A phenylalanine on one helix of the target is the most distinctive feature of this binding site: a large aromatic ring, within reach of a binder loop, with both greasy and polar neighbors. The target was a TerB family tellurite resistance protein from bacteria, or possibly one domain of it, and the binder was a nanobody, a single antibody domain that makes contact mostly through three loops, CDR1, CDR2 and CDR3. Every structure and every verdict on binding below came from computation; nothing was measured at the bench.

Target sequence: MPPLSELGKFKRLAELFVLAMKVNLTITHEQHQMAIYCLTEYGLSEHQAESFLNSGFEKLERGLIRNPELVMQAVADAFRPRDHGYILSQIQAILETQPITEEVQKFFDRCCEYLYHEM

Starting nanobody: QVQLQESGGGLVQAGGSLRLSCAASGTINSFDYTGWYRQAPGKQREWVAGIWVGGGAVYADFVKGRFTISRDNAKNTVFLQMNSLKPEDTAVYYCNRYVIEGGRLATPWGKGTQVTVSS

Predicted structure:
């Protein structure tokens, strides 16, 4: 279980994963399963991961995530640059459980503006 | 640019096994993700399993422990071991690898490898 001082960054990451899942408007079981798995890699329980994703969905439904780029920036700030590539691979895995549309490509391009670093 | 080559498909009787391979050119790094996908005639492509370079693996529920994904980092190759095959598993199987080129998602799809399971 990660320390309490770090739970805020995983809450922001869950919000970003929610945005990734909602890009095509339809959420599949496989997308949700992938997002849960990705969060548990950081030491969260499945229950915690579900709770964070549900909170993100509620914020989105209530219109509280008005600028997705603010979530992208918050994740970039909260995680070390050496971790950004892995986060992009998690976002890709969530997105690729469904067909790649123009909207998926645009969303990923925006994530890369904050998280991509040339190696 | 990343080049992917799927192999190992074929005709097998129900209950049988096949091992698919996904060979990739290019550099492996700590955030690489490889996914296996399949597409049956008249259906959309669906995600089957995925693996990160660190060995973390995730599976779609419909494989129910019948499939195992693994990787050989020295050979830059990902495998999908398929056991207890059913006629419903008949499809073209594709692998895809996380690739970012110039800050953009590049997901090259190969021709795939045909798996046919007879009853």
């Amino acid at each position: 279980m990660p320390p309490l001082s770090e739970l805020g960054k995983f809450k922001r990451l869950a919000e970003l994963f929610v945005l990734a899942m909602k890009v095509n408007l339809t959420i599949t079981h496989e997308q949700h399963q992938m997002a849960i798995y990705c969060l548990t890699e950081y030491g969260l329980s499945e229950h915690q991961a579900e709770s964070f994703l549900n909170s993100g969905f509620e914020k989105l439904e209530r219109g509280l995530i008005r600028n997705p780029e603010l979530v992208m920036q918050a994740v970039a700030d909260a995680f070390r640059p050496r971790d950004h590539g892995y986060i992009l691979s998690q976002i890709q895995a969530i997105l690729e459980t469904q067909p790649i549309t123009e909207e998926v490509q645009k969303f990923f391009d925006r994530c890369c503006e904050y998280l991509y670093h040339e190696m | 640019q990343v080049q992917l080559q799927e192999s190992g498909g074929g005709l097998v009787q129900a209950g049988g096994s096949l091992r698919l391979s996904c060979a990739a050119s290019g550099t492996i790094n700590s955030f690489d993700y490889t996914g296996w996908y399949r597409q049956a005639p008249g259906k959309q492509r669906e995600w089957v399993a995925g693996i990160w370079v660190g060995g973390g693996a995730v599976y779609a529920d419909f494989v129910k422990g019948r499939f195992t994904i693994s990787r050989d980092n020295a050979k830059n190759t990902v495998f999908l071991q398929m056991n207890s095959l059913k006629p419903e598993d008949t499809a073209v199987y594709y692998c895809n690898r996380y690739v970012i080129e110039g800050g953009r998602l590049a997901t090259p799809w190969g021709k795939g490898t045909q798996v046919t399971v007879s009853s």

Residues were numbered sequentially along each chain. The phenylalanine was the target's Phe108. In the starting model, the binder's CDR3 reached it with Leu105, which also packed against the target's Gln92, and with Ile100, which also touched the target's Leu88 and Tyr116. Beside them, the binder's Arg104 formed a salt bridge with the target's Asp109, and its Tyr98 lay against Leu88, Ser89 and Gln92. CDR1 and CDR2 covered the other side of the site, where the binder's Trp52 sat among the target's Tyr37, Cys38, Tyr86, Gln90 and Ala93. This was the first working design, and each candidate was compared with the best one standing at the time.

The first candidate placed lysine in place of Val58 and histidine in place of Arg97. Val58, in CDR2, packed on the target's Met34 and Tyr37; Arg97, in CDR3, had no lasting contact. The pair was expected to hurt badly, and the model could not settle on a placement for the complex. A charged lysine probably suited the largely greasy patch around Met34 less well than valine, though the two edits were not separated.

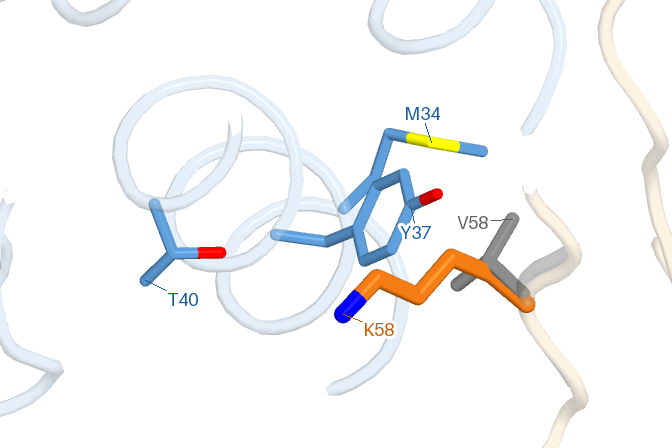
Lysine in place of Val58 (orange, old side chain gray), laid onto the earlier design's pose, with the target's Met34, Tyr37 and Thr40 in blue. Here and below, any dashes link polar atoms that lie close in one sampled model; some don't hold up in repeat predictions, and the text doesn't count them.

Next came tryptophan in place of Tyr33 together with lysine in place of Arg104. Tyr33, in CDR1, packed on the target's Ala93, while Arg104 held the salt bridge to Asp109. Predicted binding fell far below that of the working design, again without a trustworthy pose. Lysine keeps arginine's positive charge, so loss of charge cannot be the explanation; the bulkier tryptophan may have fitted poorly, but the pair leaves that open.

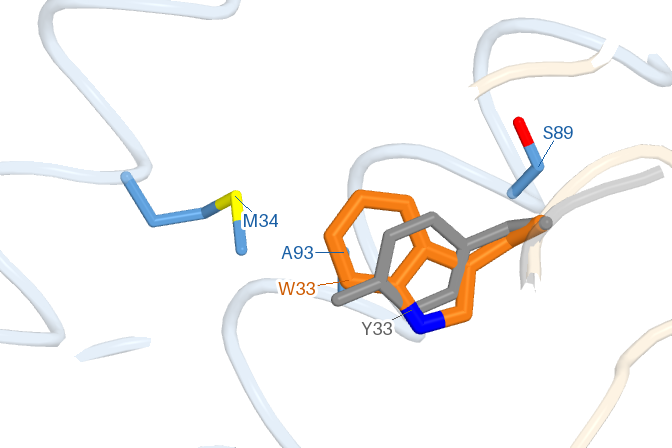
Tryptophan in place of Tyr33, laid onto the earlier design's pose, with the target's Met34, Ser89 and Ala93.

Two glycines changed in the next candidate: proline in place of Gly56 in CDR2, which had only brushed the target's Tyr37, and leucine in place of Gly102 in CDR3, which had only grazed Tyr116. This was expected to make little difference, so the working design stayed as it was. Pro56 now packed on the target's Glu41, and Leu102 found no steady partner. The binder's Leu105 gained packing on the target's Leu95 and Ile100 and a backbone hydrogen bond to Gln105. The contacts do not explain why these gains brought no benefit.

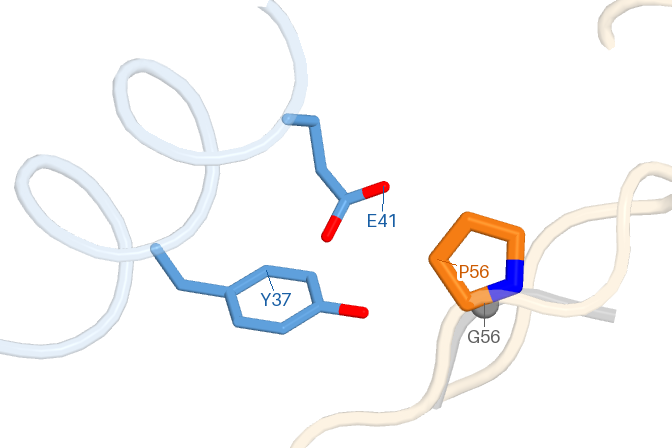
Proline in place of Gly56, with the target's Tyr37 and Glu41.

A single edit followed, isoleucine in place of Leu105, the CDR3 residue packed on the target's Gln92 and Phe108. For so small a change the forecast was severe: it was expected to hurt badly, with no reliable placement. Leucine and isoleucine match in size and greasiness, so the difference probably lay in shape, since isoleucine branches closer to the backbone.

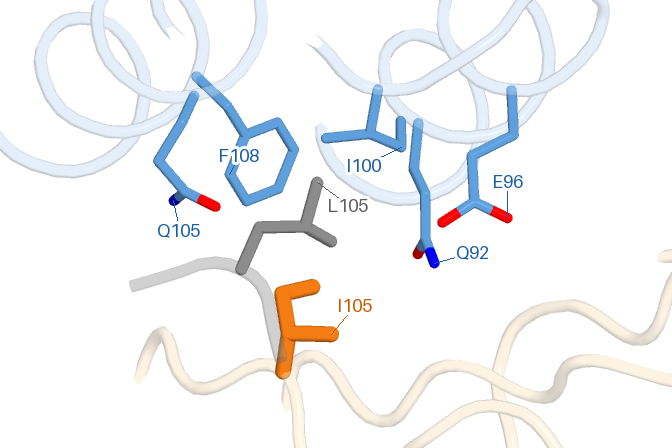
Isoleucine in place of Leu105, laid onto the earlier design's pose, with the target's Gln92, Glu96, Ile100, Gln105 and Phe108.

Tryptophan in place of Tyr33 returned in the next candidate, this time with lysine in place of Gly103. Tyr33 still packed on the target's Ala93, and Gly103, in CDR3, had only light contact with Asp109, Cys112 and Tyr116. The combination was expected to hurt badly, and its pose was too uncertain to read. Tryptophan's extra bulk was the common factor in two failed pairs, which is suggestive but not proof.

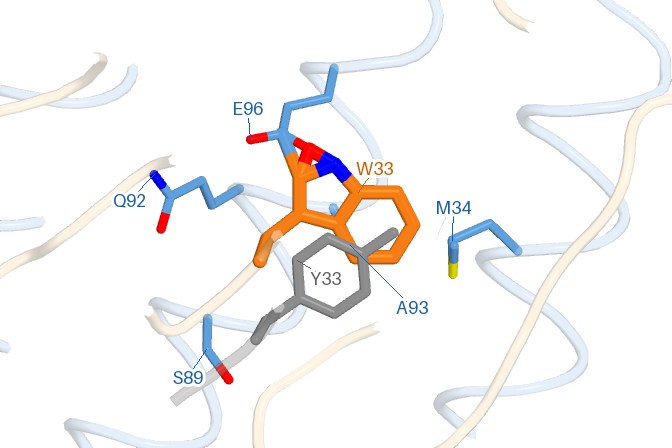
Tryptophan in place of Tyr33, with the target's Met34, Ser89, Gln92, Ala93 and Glu96.

Tyrosine in place of Arg104 then tested the salt bridge to the target's Asp109 with nothing else altered. Binding was predicted to be far weaker, and the model lost confidence in the complex. Tyrosine has no positive charge to offer an aspartate, which is the likeliest reason.

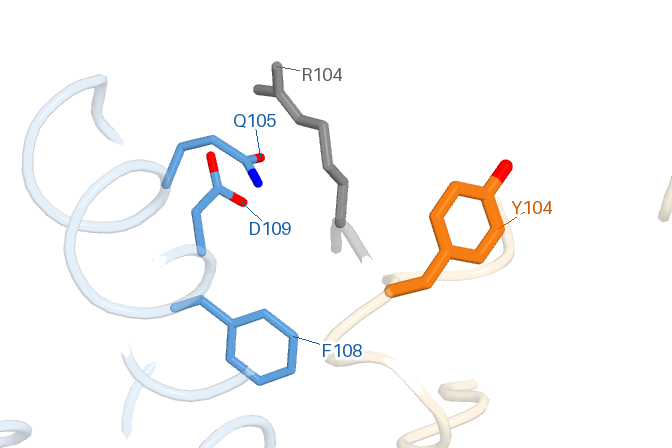
Tyrosine in place of Arg104, laid onto the earlier design's pose, with the target's Gln105, Phe108 and Asp109.

The next candidate carried glutamate in place of Ala57 and phenylalanine in place of Leu105. Ala57, in CDR2, had only slight contact with the target's Tyr37; Leu105 packed on Gln92 and Phe108. Together they were expected to hurt badly, and no dependable pose emerged. Glutamate brought a negative charge and phenylalanine a larger ring, and this pair alone could not say which was at fault.

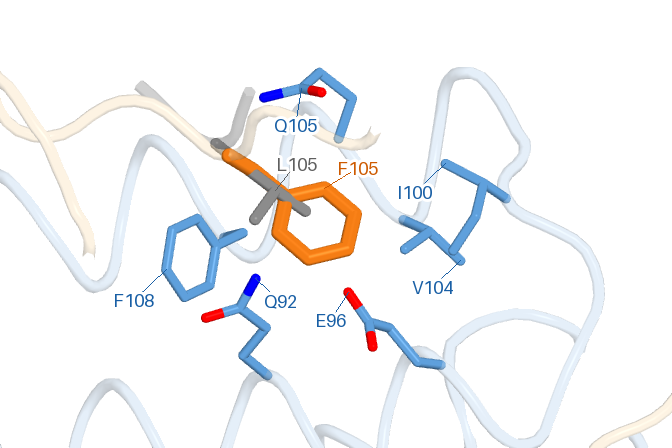
Phenylalanine in place of Leu105, with the target's Gln92, Glu96, Ile100, Val104, Gln105 and Phe108.

Position 57 changed again, to threonine in place of Ala57, alongside leucine in place of Arg104. The old residues were the alanine near the target's Tyr37 and the arginine bridged to Asp109. This too was expected to hurt badly, with the placement unresolved. Leucine, like tyrosine before it, could not answer Asp109's charge, so that loss probably contributed, whatever threonine did.

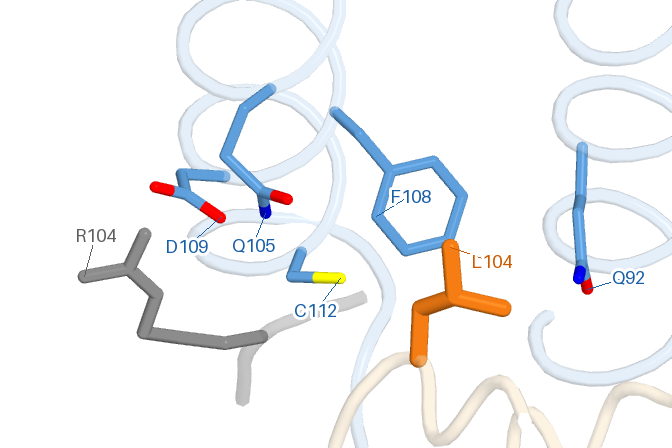
Leucine in place of Arg104, laid onto the earlier design's pose, with the target's Gln92, Gln105, Phe108, Asp109 and Cys112.

In CDR1, arginine in place of Ser30 was paired with alanine in place of Tyr33. Ser30 had no steady contact, whereas Tyr33 packed on the target's Ala93. The outlook was far worse than for the working design, and the new contacts could not be trusted. Alanine removes nearly all of tyrosine's packing surface, a plausible cause, though the new arginine was not ruled out.

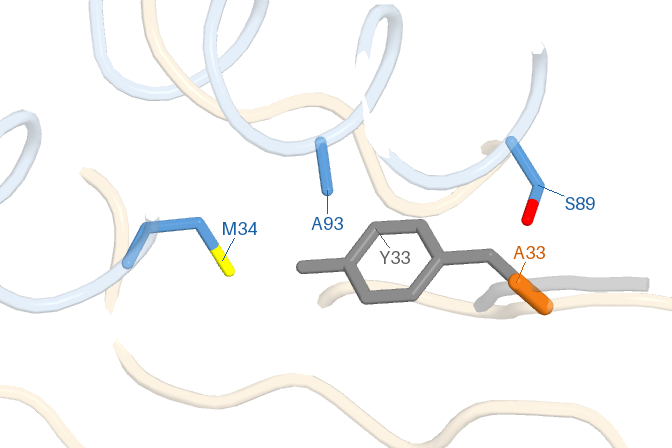
Alanine in place of Tyr33, laid onto the earlier design's pose, with the target's Met34, Ser89 and Ala93.

Neighboring CDR3 positions changed next, with valine in place of Arg104 and isoleucine in place of Leu105. The first removed the partner of the target's Asp109; the second altered the residue on Gln92 and Phe108. The pair was expected to hurt badly, and the model gave no clear pose. That agrees with the earlier single edits at each position, where an uncharged residue at 104 and isoleucine at 105 had each looked harmful.

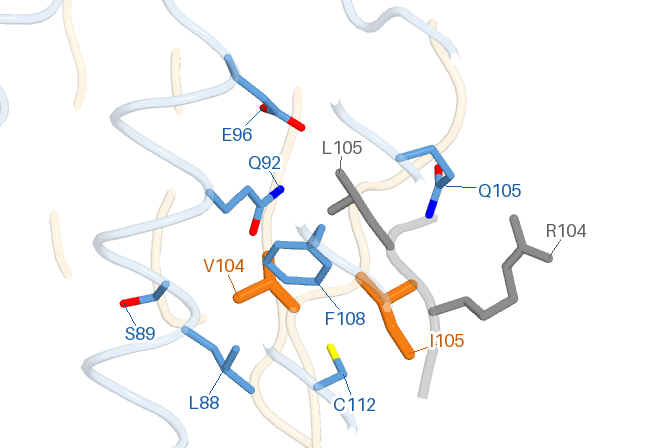
Valine in place of Arg104 and isoleucine in place of Leu105, laid onto the earlier design's pose, with the target's Leu88, Ser89, Gln92, Glu96, Gln105, Phe108 and Cys112.

Another candidate had leucine in place of Tyr98, which packed on the target's Leu88, Ser89 and Gln92, and valine in place of Leu105, on Gln92 and Phe108. It, too, was expected to hurt badly, without a pose firm enough to interpret. Leucine lacks tyrosine's polar hydroxyl and valine is smaller than leucine; either loss could have mattered.

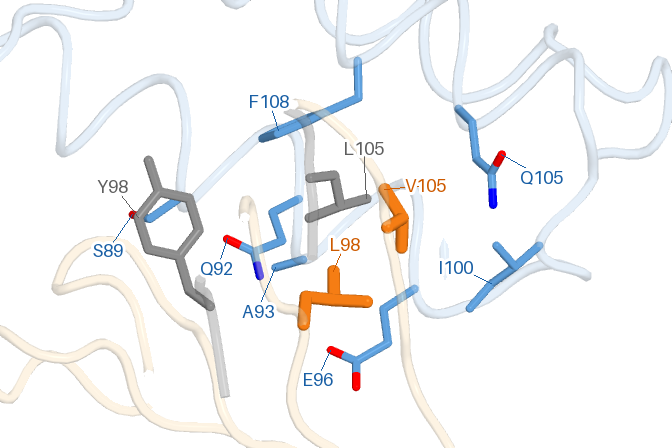
Leucine in place of Tyr98 and valine in place of Leu105, with the target's Ser89, Gln92, Ala93, Glu96, Ile100, Gln105 and Phe108.

Phenylalanine in place of Leu105 was then tried alone, against the same starting contacts with the target's Gln92 and Phe108. It was expected to help greatly and became the working design. Phe105 kept both contacts and added Leu95, Glu96, Ile100 and Gln105, probably because its larger ring covered more of the greasy surface. The result also made glutamate at 57 the likelier trouble in the earlier pair, unless the two edits clashed only in combination.

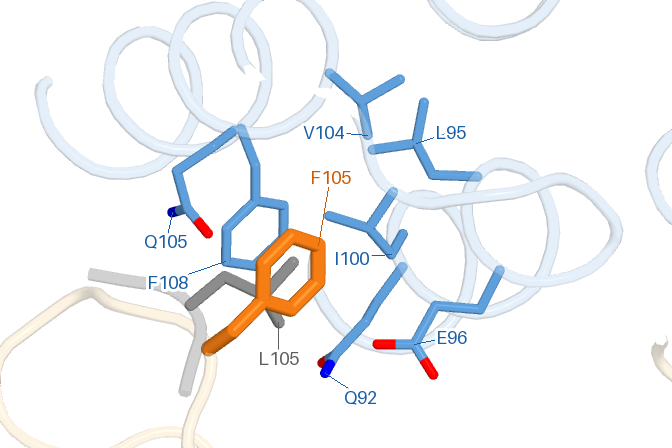
Phenylalanine in place of Leu105, with the target's Gln92, Leu95, Glu96, Ile100, Val104, Gln105 and Phe108.

With Phe105 in place, leucine was put in place of Asp32. This CDR1 aspartate packed on the target's Tyr86 and Ser89 and hydrogen-bonded to Ser89. The edit was expected to hurt badly, and confidence in the pose vanished. Leucine cannot form a side-chain hydrogen bond, so Ser89 probably lost a polar partner.

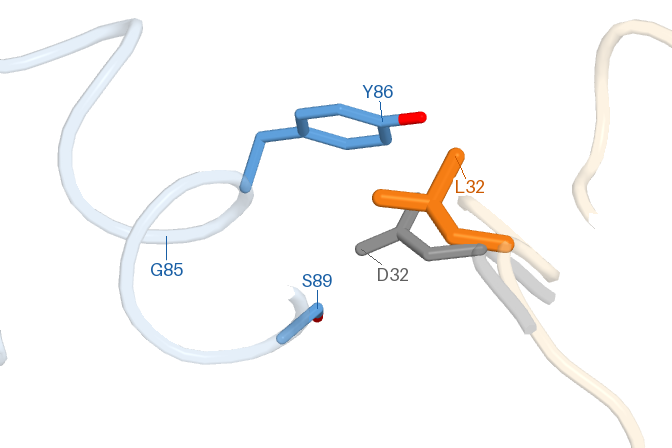
Leucine in place of Asp32, laid onto the earlier design's pose, with the target's Gly85, Tyr86 and Ser89.

The next edit, phenylalanine in place of Tyr98, removed only a hydroxyl. In the working design Tyr98 packed on the target's Gln92 and Glu96. The change was expected to hurt, though less severely than most earlier failures. Phe98 packed on Leu88, Ser89, Gln92 and Phe108, and the binder's Trp52 gained a hydrogen bond to Ser89, but Asp32 lost its own bond to Ser89 and its packing on Tyr86. Those polar losses may have outweighed the greasy gains.

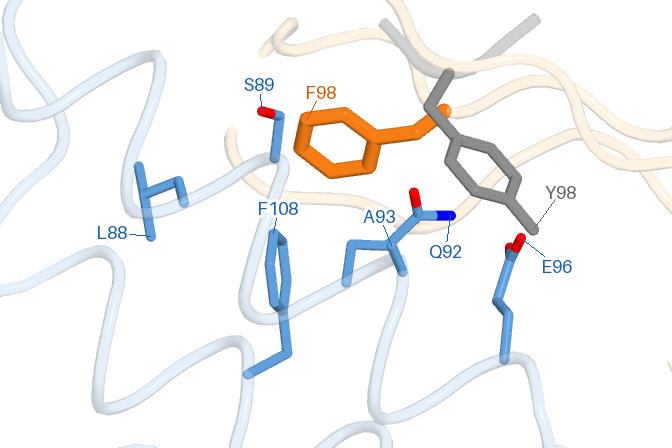
Phenylalanine in place of Tyr98, with the target's Leu88, Ser89, Gln92, Ala93, Glu96 and Phe108.

Position 98 changed again, to tryptophan in place of Tyr98, with asparagine in place of Thr107. Tyr98 lay on the target's Gln92 and Glu96, and Thr107 made faint contact with Gln92. The pair was expected to hurt badly. Trp98 kept both of tyrosine's contacts, while Asn107 had none that lasted. Asp32 again lost its contacts with Tyr86 and its bond to Ser89, and Asp61 lost a backbone hydrogen bond to Glu30. Tryptophan's bulk may have disturbed these neighbors, but the pair was not split.

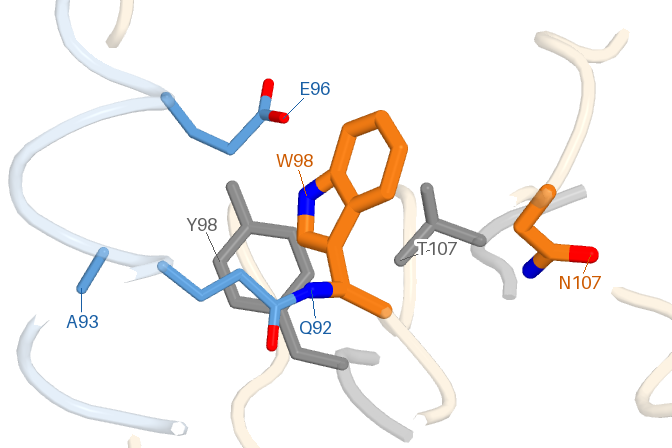
Tryptophan in place of Tyr98 and asparagine in place of Thr107, with the target's Gln92, Ala93 and Glu96.

Leucine in place of Tyr33 and methionine in place of Val53 came next. Tyr33 now packed on the target's Met34 and Ala93, while Val53, in CDR2, had marginal contact with Tyr86. Once more the pair was expected to hurt badly and gave no usable pose. Leucine is greasy but lacks an aromatic ring, which may have been what this spot missed.

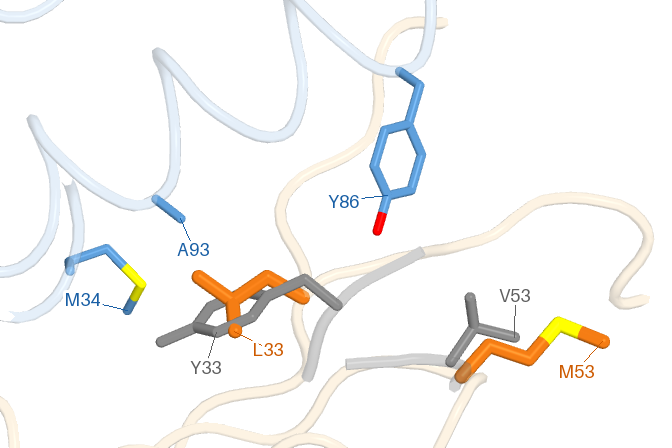
Leucine in place of Tyr33 and methionine in place of Val53, laid onto the earlier design's pose, with the target's Met34, Tyr86 and Ala93.

Two CDR3 edits followed: asparagine in place of Tyr98, which packed on the target's Gln92 and Glu96, and arginine in place of Gly103, which lay lightly near Asp109, Cys112 and Tyr116. The pair was expected to help, and both edits entered the working design. Asn98's side chain hydrogen-bonded to the backbone of Ser89 and packed on Ser89 and Gln92, while Arg103 packed on Cys112 and Tyr116. A small polar side chain probably suited Ser89 and Gln92, though the credit belonged to the pair.

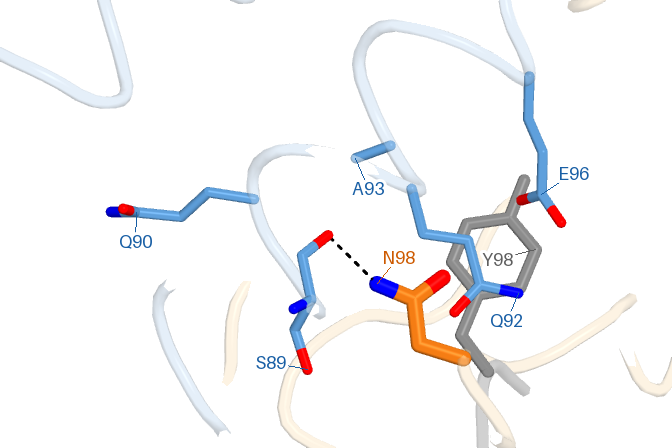
Asparagine in place of Tyr98, with the target's Ser89, Gln90, Gln92, Ala93 and Glu96.

Arg103 was soon revisited, with tyrosine in its place and glutamine in place of Arg97. Arg103 packed on the target's Cys112 and Tyr116; Arg97 still had no steady contact. Little change was expected, and neither edit was kept. Tyr103 lost the arginine's packing and Gln97 gained nothing, which suggests that those contacts at 103 contributed little.

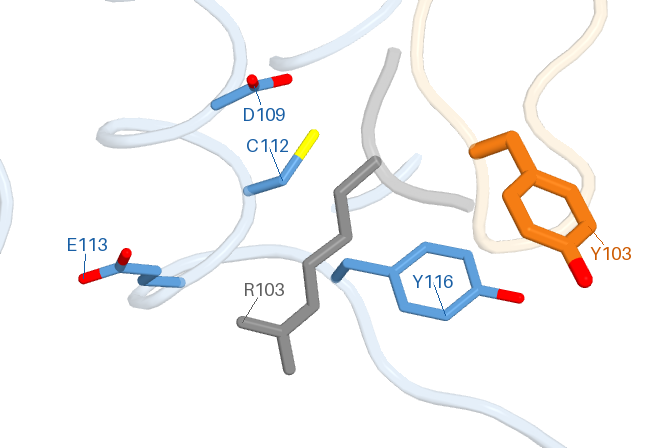
Tyrosine in place of Arg103, with the target's Asp109, Cys112, Glu113 and Tyr116.

Then came glycine in place of Ile100, which packed on the target's Leu88, Phe108 and Tyr116, and leucine in place of Phe105, which packed on Gln92, Leu95, Ile100, Val104, Gln105 and Phe108. The pair was expected to help, and it became the working design. Gly100 gave up the greasy packing but made a backbone hydrogen bond to Ser89. Leu105 kept every contact of the phenylalanine and added a backbone hydrogen bond to Gln105, while Arg103 lost its packing on Cys112. Without a side chain, glycine may have let the loop sit closer; the edits were not tested apart.

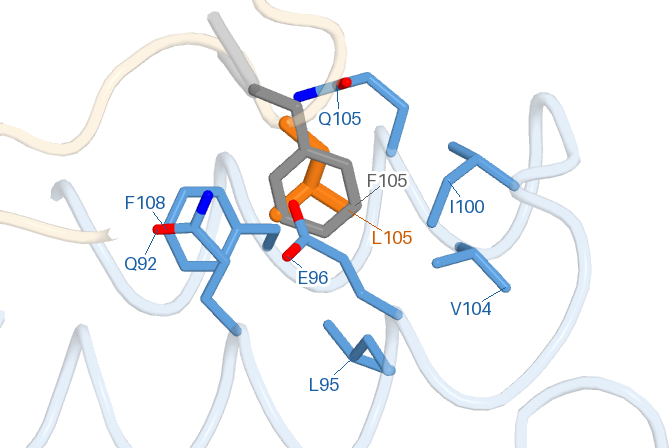
Leucine in place of Phe105, with the target's Gln92, Leu95, Glu96, Ile100, Val104, Gln105 and Phe108.

That candidate was the best of all, and was predicted to bind far better than the starting nanobody. It differed from the start by asparagine at 98, glycine at 100 and arginine at 103, with position 105 back to leucine.

Final nanobody: QVQLQESGGGLVQAGGSLRLSCAASGTINSFDYTGWYRQAPGKQREWVAGIWVGGGAVYADFVKGRFTISRDNAKNTVFLQMNSLKPEDTAVYYCNRNVGEGRRLATPWGKGTQVTVSS

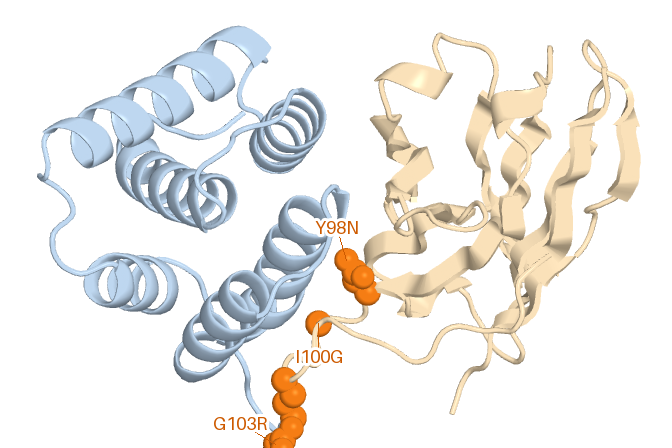
The whole final complex, with the target in pale blue, the binder in pale orange and the side chains that differ from the start as orange spheres.

Taken together, the predictions favored a binder that met this target with greasy side chains at a few points and polar ones between them. At binder position 105, facing the target's Phe108, Leu95 and Ile100, leucine or phenylalanine was favored and isoleucine was not; valine failed only in company. Position 98, beside Ser89 and Gln92, favored a small polar asparagine, though it was tested only with arginine at 103. Phenylalanine there was expected to hurt, and leucine and tryptophan fared badly in pairs. Glycine at 100 looked useful for its backbone bond to Ser89, but only alongside leucine at 105.

In CDR1, the predictions favored keeping Asp32 for Ser89, and Tyr33 against Met34 and Ala93; every replacement at 33 failed, though always with a partner edit. Arg104 was also worth keeping, since losing its charge was expected to hurt badly, although its salt bridge to Asp109 was absent from the final modelled interface. Val58 suited Met34 and Tyr37, and lysine there was a poor prospect. Trp52, Tyr37 and Asp61 of the binder, which met the target's Tyr86, Glu96 and His29 respectively, were never edited, so their importance was inferred from contacts alone. Positions 56, 102 and 103 appeared more forgiving, and were less likely to repay effort than the loop residues around Ser89 and Phe108.